The binder covered a surface of the target, a DUF5753 domain-containing protein from Actinomycetes, made up of an exposed strand, a largely nonpolar helix face near the N-terminus, and the loops around them. A 68-residue minibinder, it paired its own short strand with the target's, laid its third helix across the neighbouring surface, and reached one end of the site with its first helix.

Target sequence: MTQHGAGEQLVVLAAAGATSITCFSGVTIPVLLRTECYAKALTRALGFAPTPDLRQDGVLPRCVFFIHEYALQTVVGGNRLMEDQVLHLLFHASSIRVVPASAGGAAAVGLDYALIQYEHEPPLVYLANWTLASDAPTVERAVHIFQRMHAVALDNERSRDVLMEYVAVYDR

Starting binder sequence: SPGDIKLQGKSLEDMKEKAKSGELYDIIEDKEKEVKEAYKKGEVSEEELKKFELNAKRLNKIVDFLAQ

Predicted complex (target, then binder):
């Protein structure tokens, strides 16, 4: 069983004071971009206890979210909730690059990654297998993953078009 | 490697258990001792030590959250 609740809040805690965050999300919406309703519905669907939303109103650090198309296709909480969630992604479209399903095996990472960079600290990597790491092999692997994502992901304008398509899908 | 920290578990409950038992704190503390030893030997600069201490402080706060 995949666990997304409090572990994903570790990314929120690590984001405090970050200068940049680069994320890959394969099956669910990135934690930093979840609406409250989406987050609650996902937690309930996975059978986890409710976790306080640690995010505060304010400006996110410079972020790049590589969102796999499967995350847009995976229904959480129903069509209206998903529509609201994708509309929220459109508000952040300049930070989003969609990885199309047609990328196939080139994007078959199998695990969500976040690379969090700071001004005066070593970078930190979160992996959705409950790992927080600053070791060189893990950081190098994360950098390699994101180099691949830059190569296969749509640019921001085309990503925005895909997000609009999914809004229309869920507007039923 | 001096300053390399990796906190890992099998699940949320495992990570919470490791935080509550002190295992995650011990990992950070052991690396802290390693970096301080390397600094005394001249193998790590004062700047590298300061950067590690900020990293360790951040990780300890994250472990505090897990241990609640």
């Amino acid at each position: 069983m995949t666990q997304h609740g409090a572990g994903e809040q570790l990314v929120v805690l690590a984001a405090a004071g970050a200068t940049s965050i680069t994320c890959f999300s394969g099956v669910t919406i990135p934690v930093l971009l979840r609406t409250e309703c989406y987050a609650k519905a996902l937690t309930r669907a996975l059978g986890f206890a409710p976790t306080p939303d640690l995010r505060q109103d304010g400006v996110l650090p410079r972020c790049v979210f590589f969102i796999h198309e499967y995350a847009l296709q995976t229904v959480v909480g129903g069509n209206r909730l998903m529509e609201d969630q994708v509309l929220h992604l459109l508000f952040h479209a300049s930070s989003i690059r969609v990885v199309p399903a047609s990328a196939g095996g080139a994007a078959a990472v199998g695990l969500d990654y976040a690379l969090i960079q700071y001004e005066h600290e070593p970078p930190l990597v979160y992996l959705a297998n409950w790992t927080l790491a600053s070791d060189a092999p893990t950081v190098e692997r994360a950098v390699h993953i994101f180099q691949r994502m830059h190569a296969v992901a749509l640019d921001n304008e085309r990503s925005r078009d895909v997000l609009m398509e999914y809004v229309a899908v869920y507007d039923r | 490697s001096p300053g390399d920290i990796k906190l890992q578990g099998k699940s949320l409950e495992d990570m919470k258990e490791k935080a509550k038992s002190g295992e995650l704190y011990d990992i950070i503390e052991d690396k802290e001792k390693e970096v301080k030893e390397a600094y005394k030997k001249g193998e790590v600069s004062e700047e590298e030590l300061k950067k590690f201490e900020l990293n360790a402080k951040r990780l300890n706060k994250i472990v505090d959250f897990l241990a609640q």

All structures and shifts in binding described here were predicted, and none was measured. Each candidate made one change to the best design so far.

## Candidate 1: R58L

Arg58, in the binder's third helix, formed a salt bridge with target Glu121, hydrogen-bonded to the backbone of Ala16 and lay against Tyr118. Changing it to leucine was predicted to diminish binding greatly. No reliable pose emerged, probably because leucine could supply neither polar interaction, and the starting design was kept.

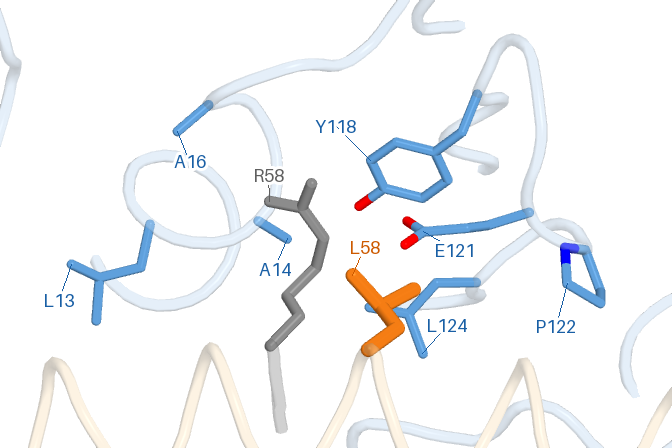
R58L near target Ala16, Tyr118 and Glu121, with the old side chain gray, the new one orange and target residues blue. The close-ups each come from a single predicted structure, whose polar contacts are dashed; a bond that most other predictions lack is treated as absent in the text.

## Candidate 2: R58Y

Tyrosine took the same arginine's place among target Ala16, Tyr118 and Glu121. Predicted binding was sharply reduced, and the binder could not be placed with confidence. A ring and a hydroxyl apparently made no substitute for a flexible, positively charged side chain.

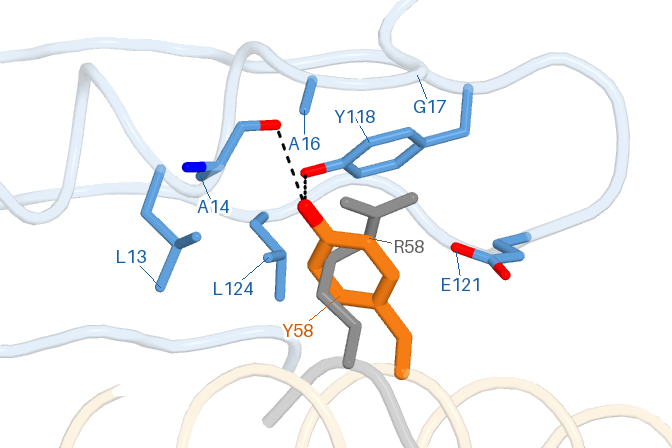
R58Y beside target Ala16, Tyr118 and Glu121.

## Candidate 3: G9R

Gly9, just past the binder's strand, shared a backbone hydrogen bond with target Trp130. Arginine here was expected to reduce affinity severely. The resulting pose was uncertain; this loop may need a backbone shape or close approach that glycine alone allows.

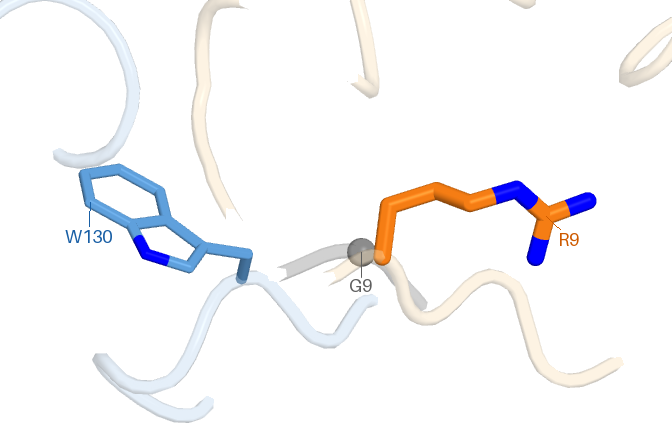
G9R next to target Trp130.

## Candidate 4: R58Q

Binder Arg58, the salt-bridge partner of target Glu121, became glutamine. Predicted binding fell steeply, leaving no dependable pose. Glutamine can donate hydrogen bonds but is shorter and neutral, which suggested that polarity alone was insufficient.

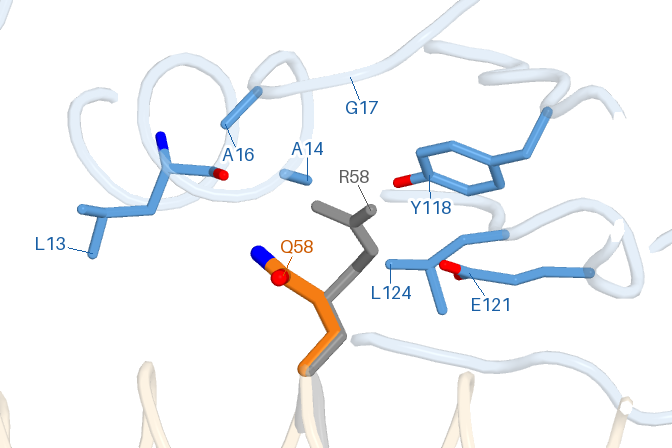
R58Q laid onto the earlier design's pose, near target Ala16, Tyr118 and Glu121.

## Candidate 5: G3E

Gly3, in the binder's opening loop, only grazed target Ser134. A change to glutamate was predicted to diminish binding. Glu3 found no lasting partner, although binder Asn55 gained a hydrogen bond to Ser134. The contacts did not explain the loss.

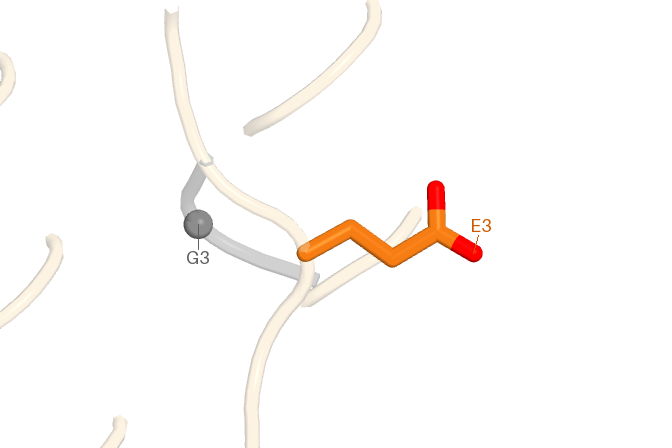
G3E, with no target residue near enough to be drawn.

## Candidate 6: L7G

Leu7, in the binder's strand, was hydrogen-bonded backbone to backbone with target Leu132. With glycine in its place, predicted binding was greatly reduced and no pose could be trusted. Glycine retains the necessary backbone groups, but its flexibility probably destabilized the strand that presented them.

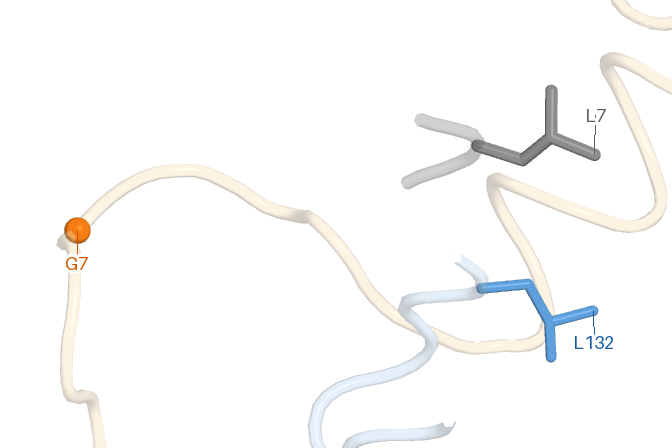
L7G opposite target Leu132.

## Candidate 7: Q8F

Phenylalanine replaced Gln8, a binder strand residue that hydrogen-bonded to target Thr131. The change was expected to reduce affinity. The ring rested on Thr131 without that bond, and binder Phe65 lost contact with target Leu54. These losses seemingly outweighed a new hydrogen bond from binder Asn55 to target Ser134.

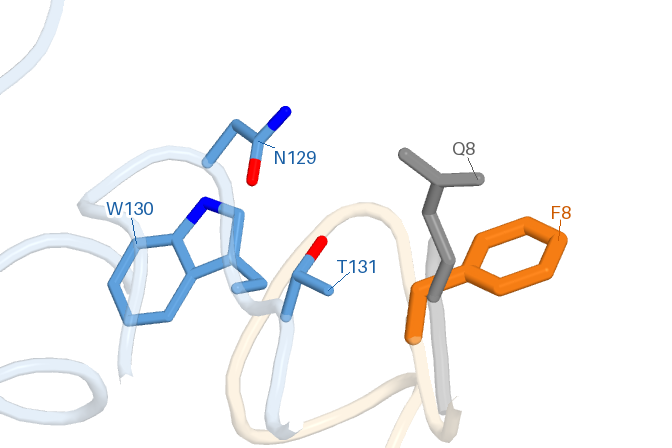
Q8F alongside target Asn129, Trp130 and Thr131.

## Candidate 8: I62N

From the binder's third helix, Ile62 nestled among target Leu10, Leu13, Ala14 and Leu132. Predicted binding was reduced when it became asparagine. Of those contacts only Leu132 remained, and binder Ile5 lost a hydrogen bond to target Ser134. A polar amide was probably a poor match for this greasy patch.

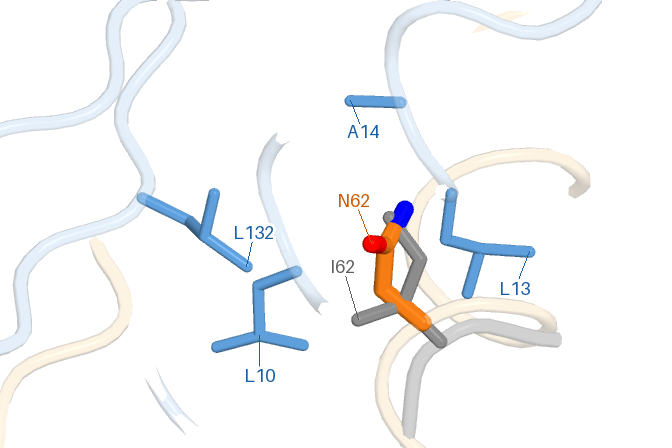
I62N among target Leu10, Leu13, Ala14 and Leu132.

## Candidate 9: L66I

Leu66, near the end of the binder's third helix, touched target Leu10. Isoleucine left predicted binding essentially unchanged. It made the same contact, as might be expected of an equally sized nonpolar residue, and was not adopted.

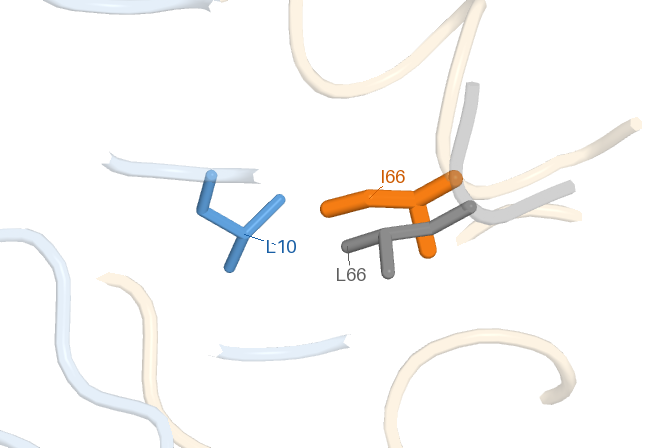
L66I beside target Leu10.

## Candidate 10: S11M

Ser11, in the loop before the binder's first helix, brushed target Trp130. Methionine at this position was predicted to diminish binding. The binder took a different pose, with Met11 against target Gln56. Serine often caps the start of a helix, so its removal may have unsettled the local structure.

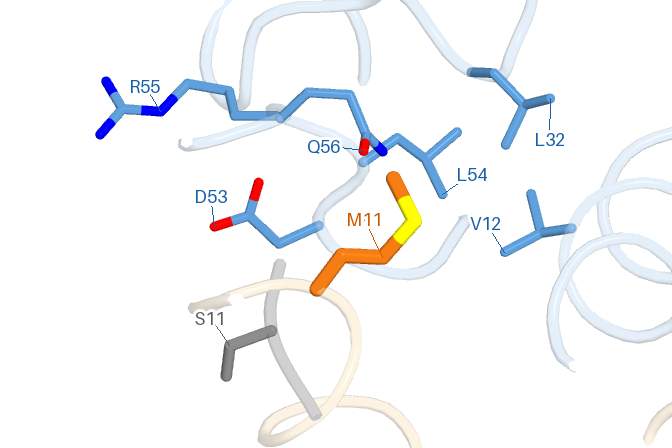
S11M with the old binder laid onto the new pose, near target Leu54, Arg55 and Gln56.

## Candidate 11: L66A

Binder Leu66, which leaned on target Leu10, was trimmed to alanine. Expected affinity dropped. Ala66 made no consistent contact with the target; together with the tolerated isoleucine, this suggested that the position needed enough nonpolar bulk to reach Leu10.

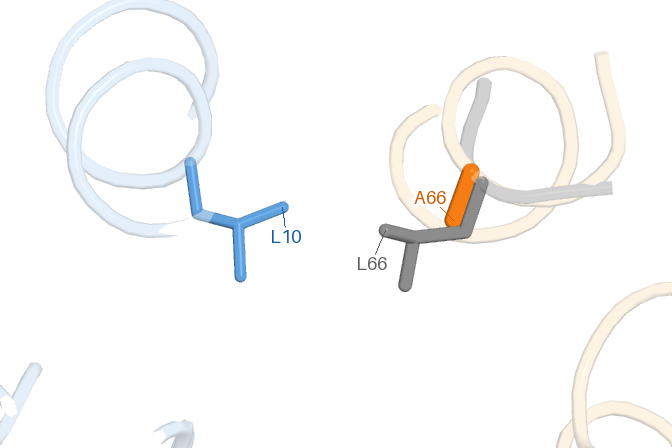
L66A near target Leu10.

## Candidate 12: K6F

Lys6, in the binder's strand, lay across target Thr131 and Ala133. Exchanging it for phenylalanine was expected to reduce affinity. The ring kept both contacts, and binder Asn55 gained a hydrogen bond to target Ser134. However, binder Ile5 lost one to that serine and binder Phe65 left target Leu54, so the ring may have shifted the fit. The starting design remained the best design so far.

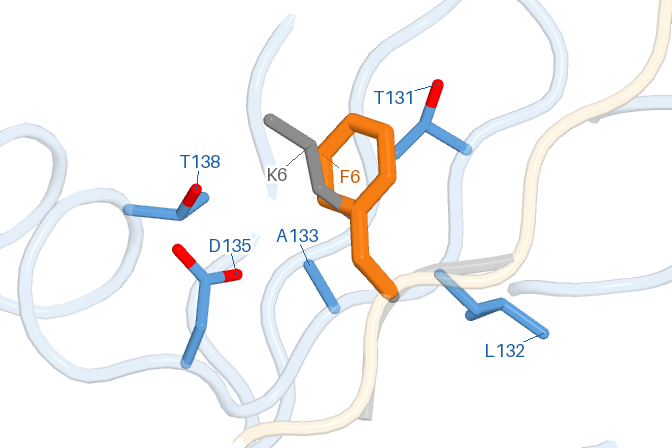
K6F over target Thr131, Leu132 and Ala133.

## Candidate 13: M15L

Met15, in the binder's first helix, had only glancing contact with target Trp130. Leucine there was predicted to boost binding. Leu15 settled against the tryptophan, whose broad ring probably suited a branched, less flexible nonpolar side chain. This candidate became the best design so far.

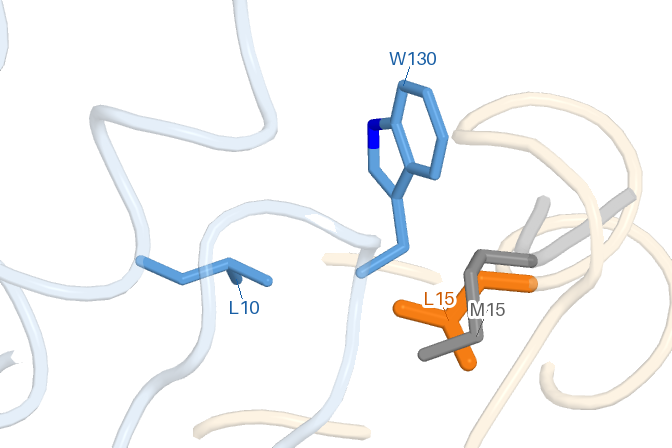
M15L near target Leu10 and Trp130.

## Candidate 14: R58K

With M15L in place, lysine replaced binder Arg58, which engaged target Ala16, Tyr118 and Glu121. Predicted binding was reduced, and arginine stayed. Lys58 kept the salt bridge and touched target Tyr118 and Leu124, but lacked the bond to Ala16; binder Gln8 also lost its packing against target Thr131. Since the neutral replacements had suffered larger losses, charge seemed the main requirement, with arginine's backbone hydrogen bond adding to it.

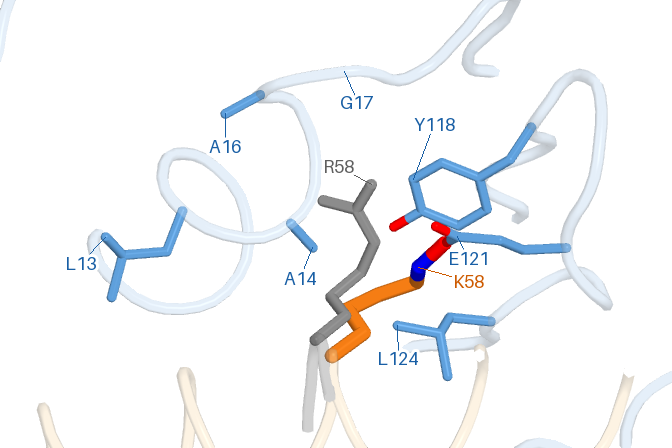
R58K among target Ala16, Tyr118, Glu121 and Leu124.

## Candidate 15: L12E

Leu12, in the binder's first helix, sat against target Ala6, Gly7 and Trp130. A change to glutamate was expected to enhance affinity. Glu12 touched target Gly5 and Ala6 and hydrogen-bonded to the Ala6 backbone. That residue begins a helix, where free backbone NH groups tend to welcome a negative side chain, a likely reason for the gain. L12E was carried forward with M15L.

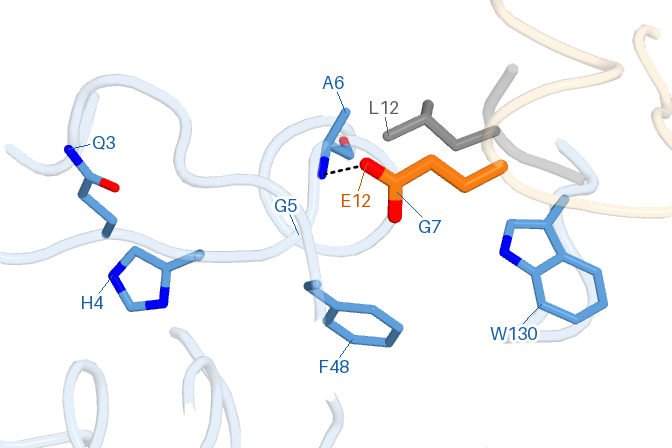
L12E beside target Gly5, Ala6, Gly7 and Trp130.

## Candidate 16: I5R

Ile5, just before the binder's strand, held target Ser134 through backbone hydrogen bonds. Arginine here was predicted to diminish binding drastically and was not kept. The binder moved to another pose, in which Arg5 had no stable target contact. Isoleucine's branched side chain may have favored the extended backbone needed for pairing.

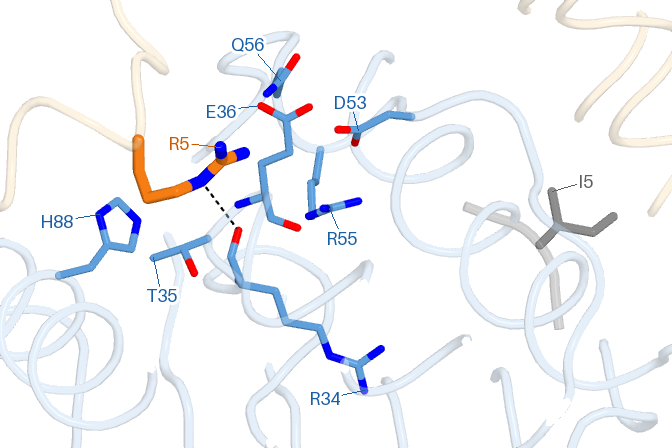
I5R with the old binder laid onto the new pose, near target Arg34, Glu36 and Asp53.

## Candidate 17: N55H

Asn55, in the binder's third helix, rested on target Pro122. Predicted binding was improved when histidine replaced it. His55 kept that contact and both pressed against and hydrogen-bonded to target Ser134. Asn55 had bonded to Ser134 in several less favorable candidates, so the ring's added packing may have mattered too. N55H joined the best design so far.

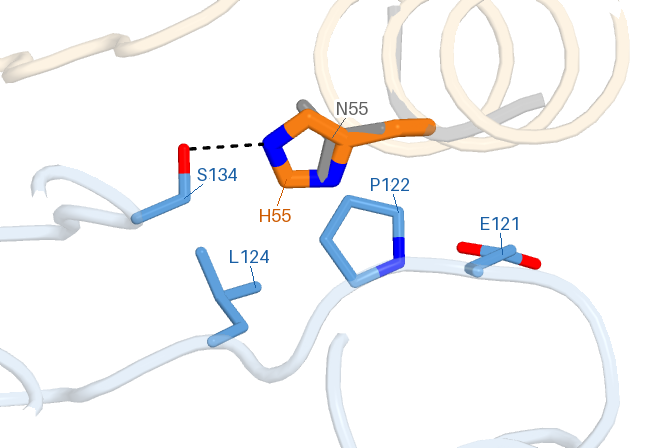
N55H near target Pro122 and Ser134.

## Candidate 18: I62V

Binder Ile62, by now touching target Ala14 and Leu132, was shortened to valine. Expected affinity stayed about level. Val62 met target Leu13 and Leu132 and, unlike asparagine, presumably preserved the nonpolar match. Isoleucine was retained.

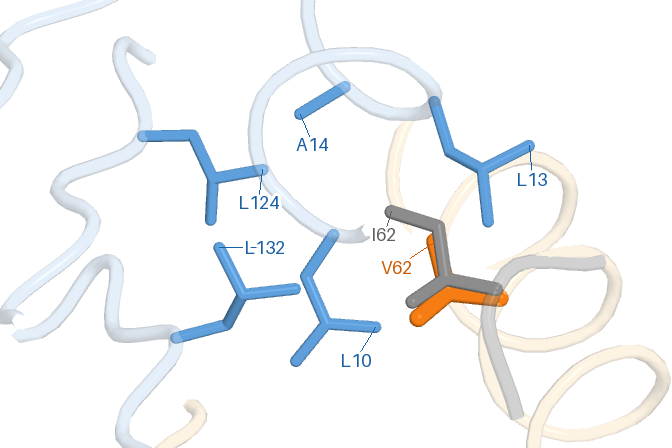
I62V among target Leu13, Ala14 and Leu132.

## Candidate 19: K51N

Lys51, in the binder's third helix, lay against target His120. Asparagine made no appreciable difference to predicted binding and was not carried forward. Asn51 still touched His120, suggesting that the charge was dispensable. Binder Ile62 gained contact with target Leu13, while binder Leu54 and His55 lost their packing against target His120 and Ser134, respectively.

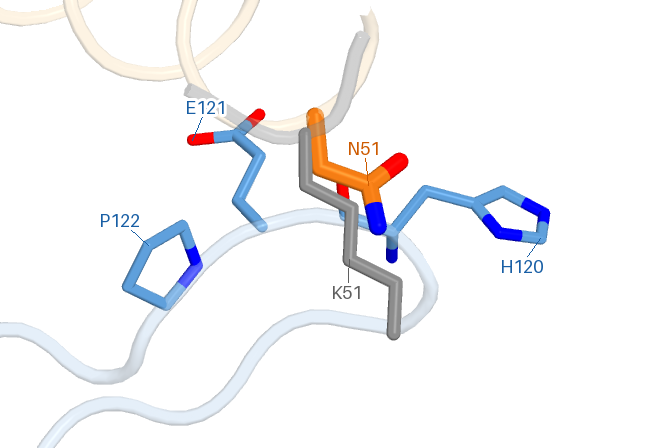
K51N beside target His120, Glu121 and Pro122.

## The final design

The best design overall was candidate 17, combining M15L, L12E and N55H. Its predicted binding was greatly improved over the start, and its interface was modelled with confidence.

Final binder sequence: SPGDIKLQGKSEEDLKEKAKSGELYDIIEDKEKEVKEAYKKGEVSEEELKKFELHAKRLNKIVDFLAQ

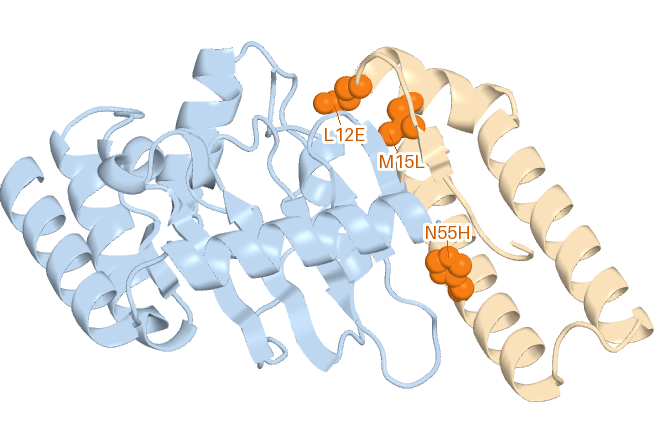
The whole final complex, with the target pale blue, the binder pale orange and the side chains that differ from the start as orange spheres.

## What the target wanted from a binder

The predictions favored backbone pairing of binder Ile5, Leu7 and Gly9 with target Ser134, Leu132 and Trp130. Residue identity mattered even there: arginine at binder position 5 or 9 and glycine at 7 were heavily disfavored. Phenylalanine at 6 or 8, glutamate at 3 and methionine at 11 also lowered predicted binding.

On the binder's third helix, they favored arginine at 58, reaching both target Glu121 and the Ala16 backbone; lysine fared worse, and the neutral residues tried fared far worse. Binder positions 62 and 66 called for branched nonpolar side chains, with isoleucine or valine at 62 preferred to polar asparagine, and leucine or isoleucine at 66 preferred to small alanine. Position 51 accepted lysine or asparagine.

The predicted gains came from matching binder side chains to nearby target features: leucine at 15 against Trp130, glutamate at 12 at the start of the helix bearing Ala6, and histidine at 55 spanning Pro122 and Ser134.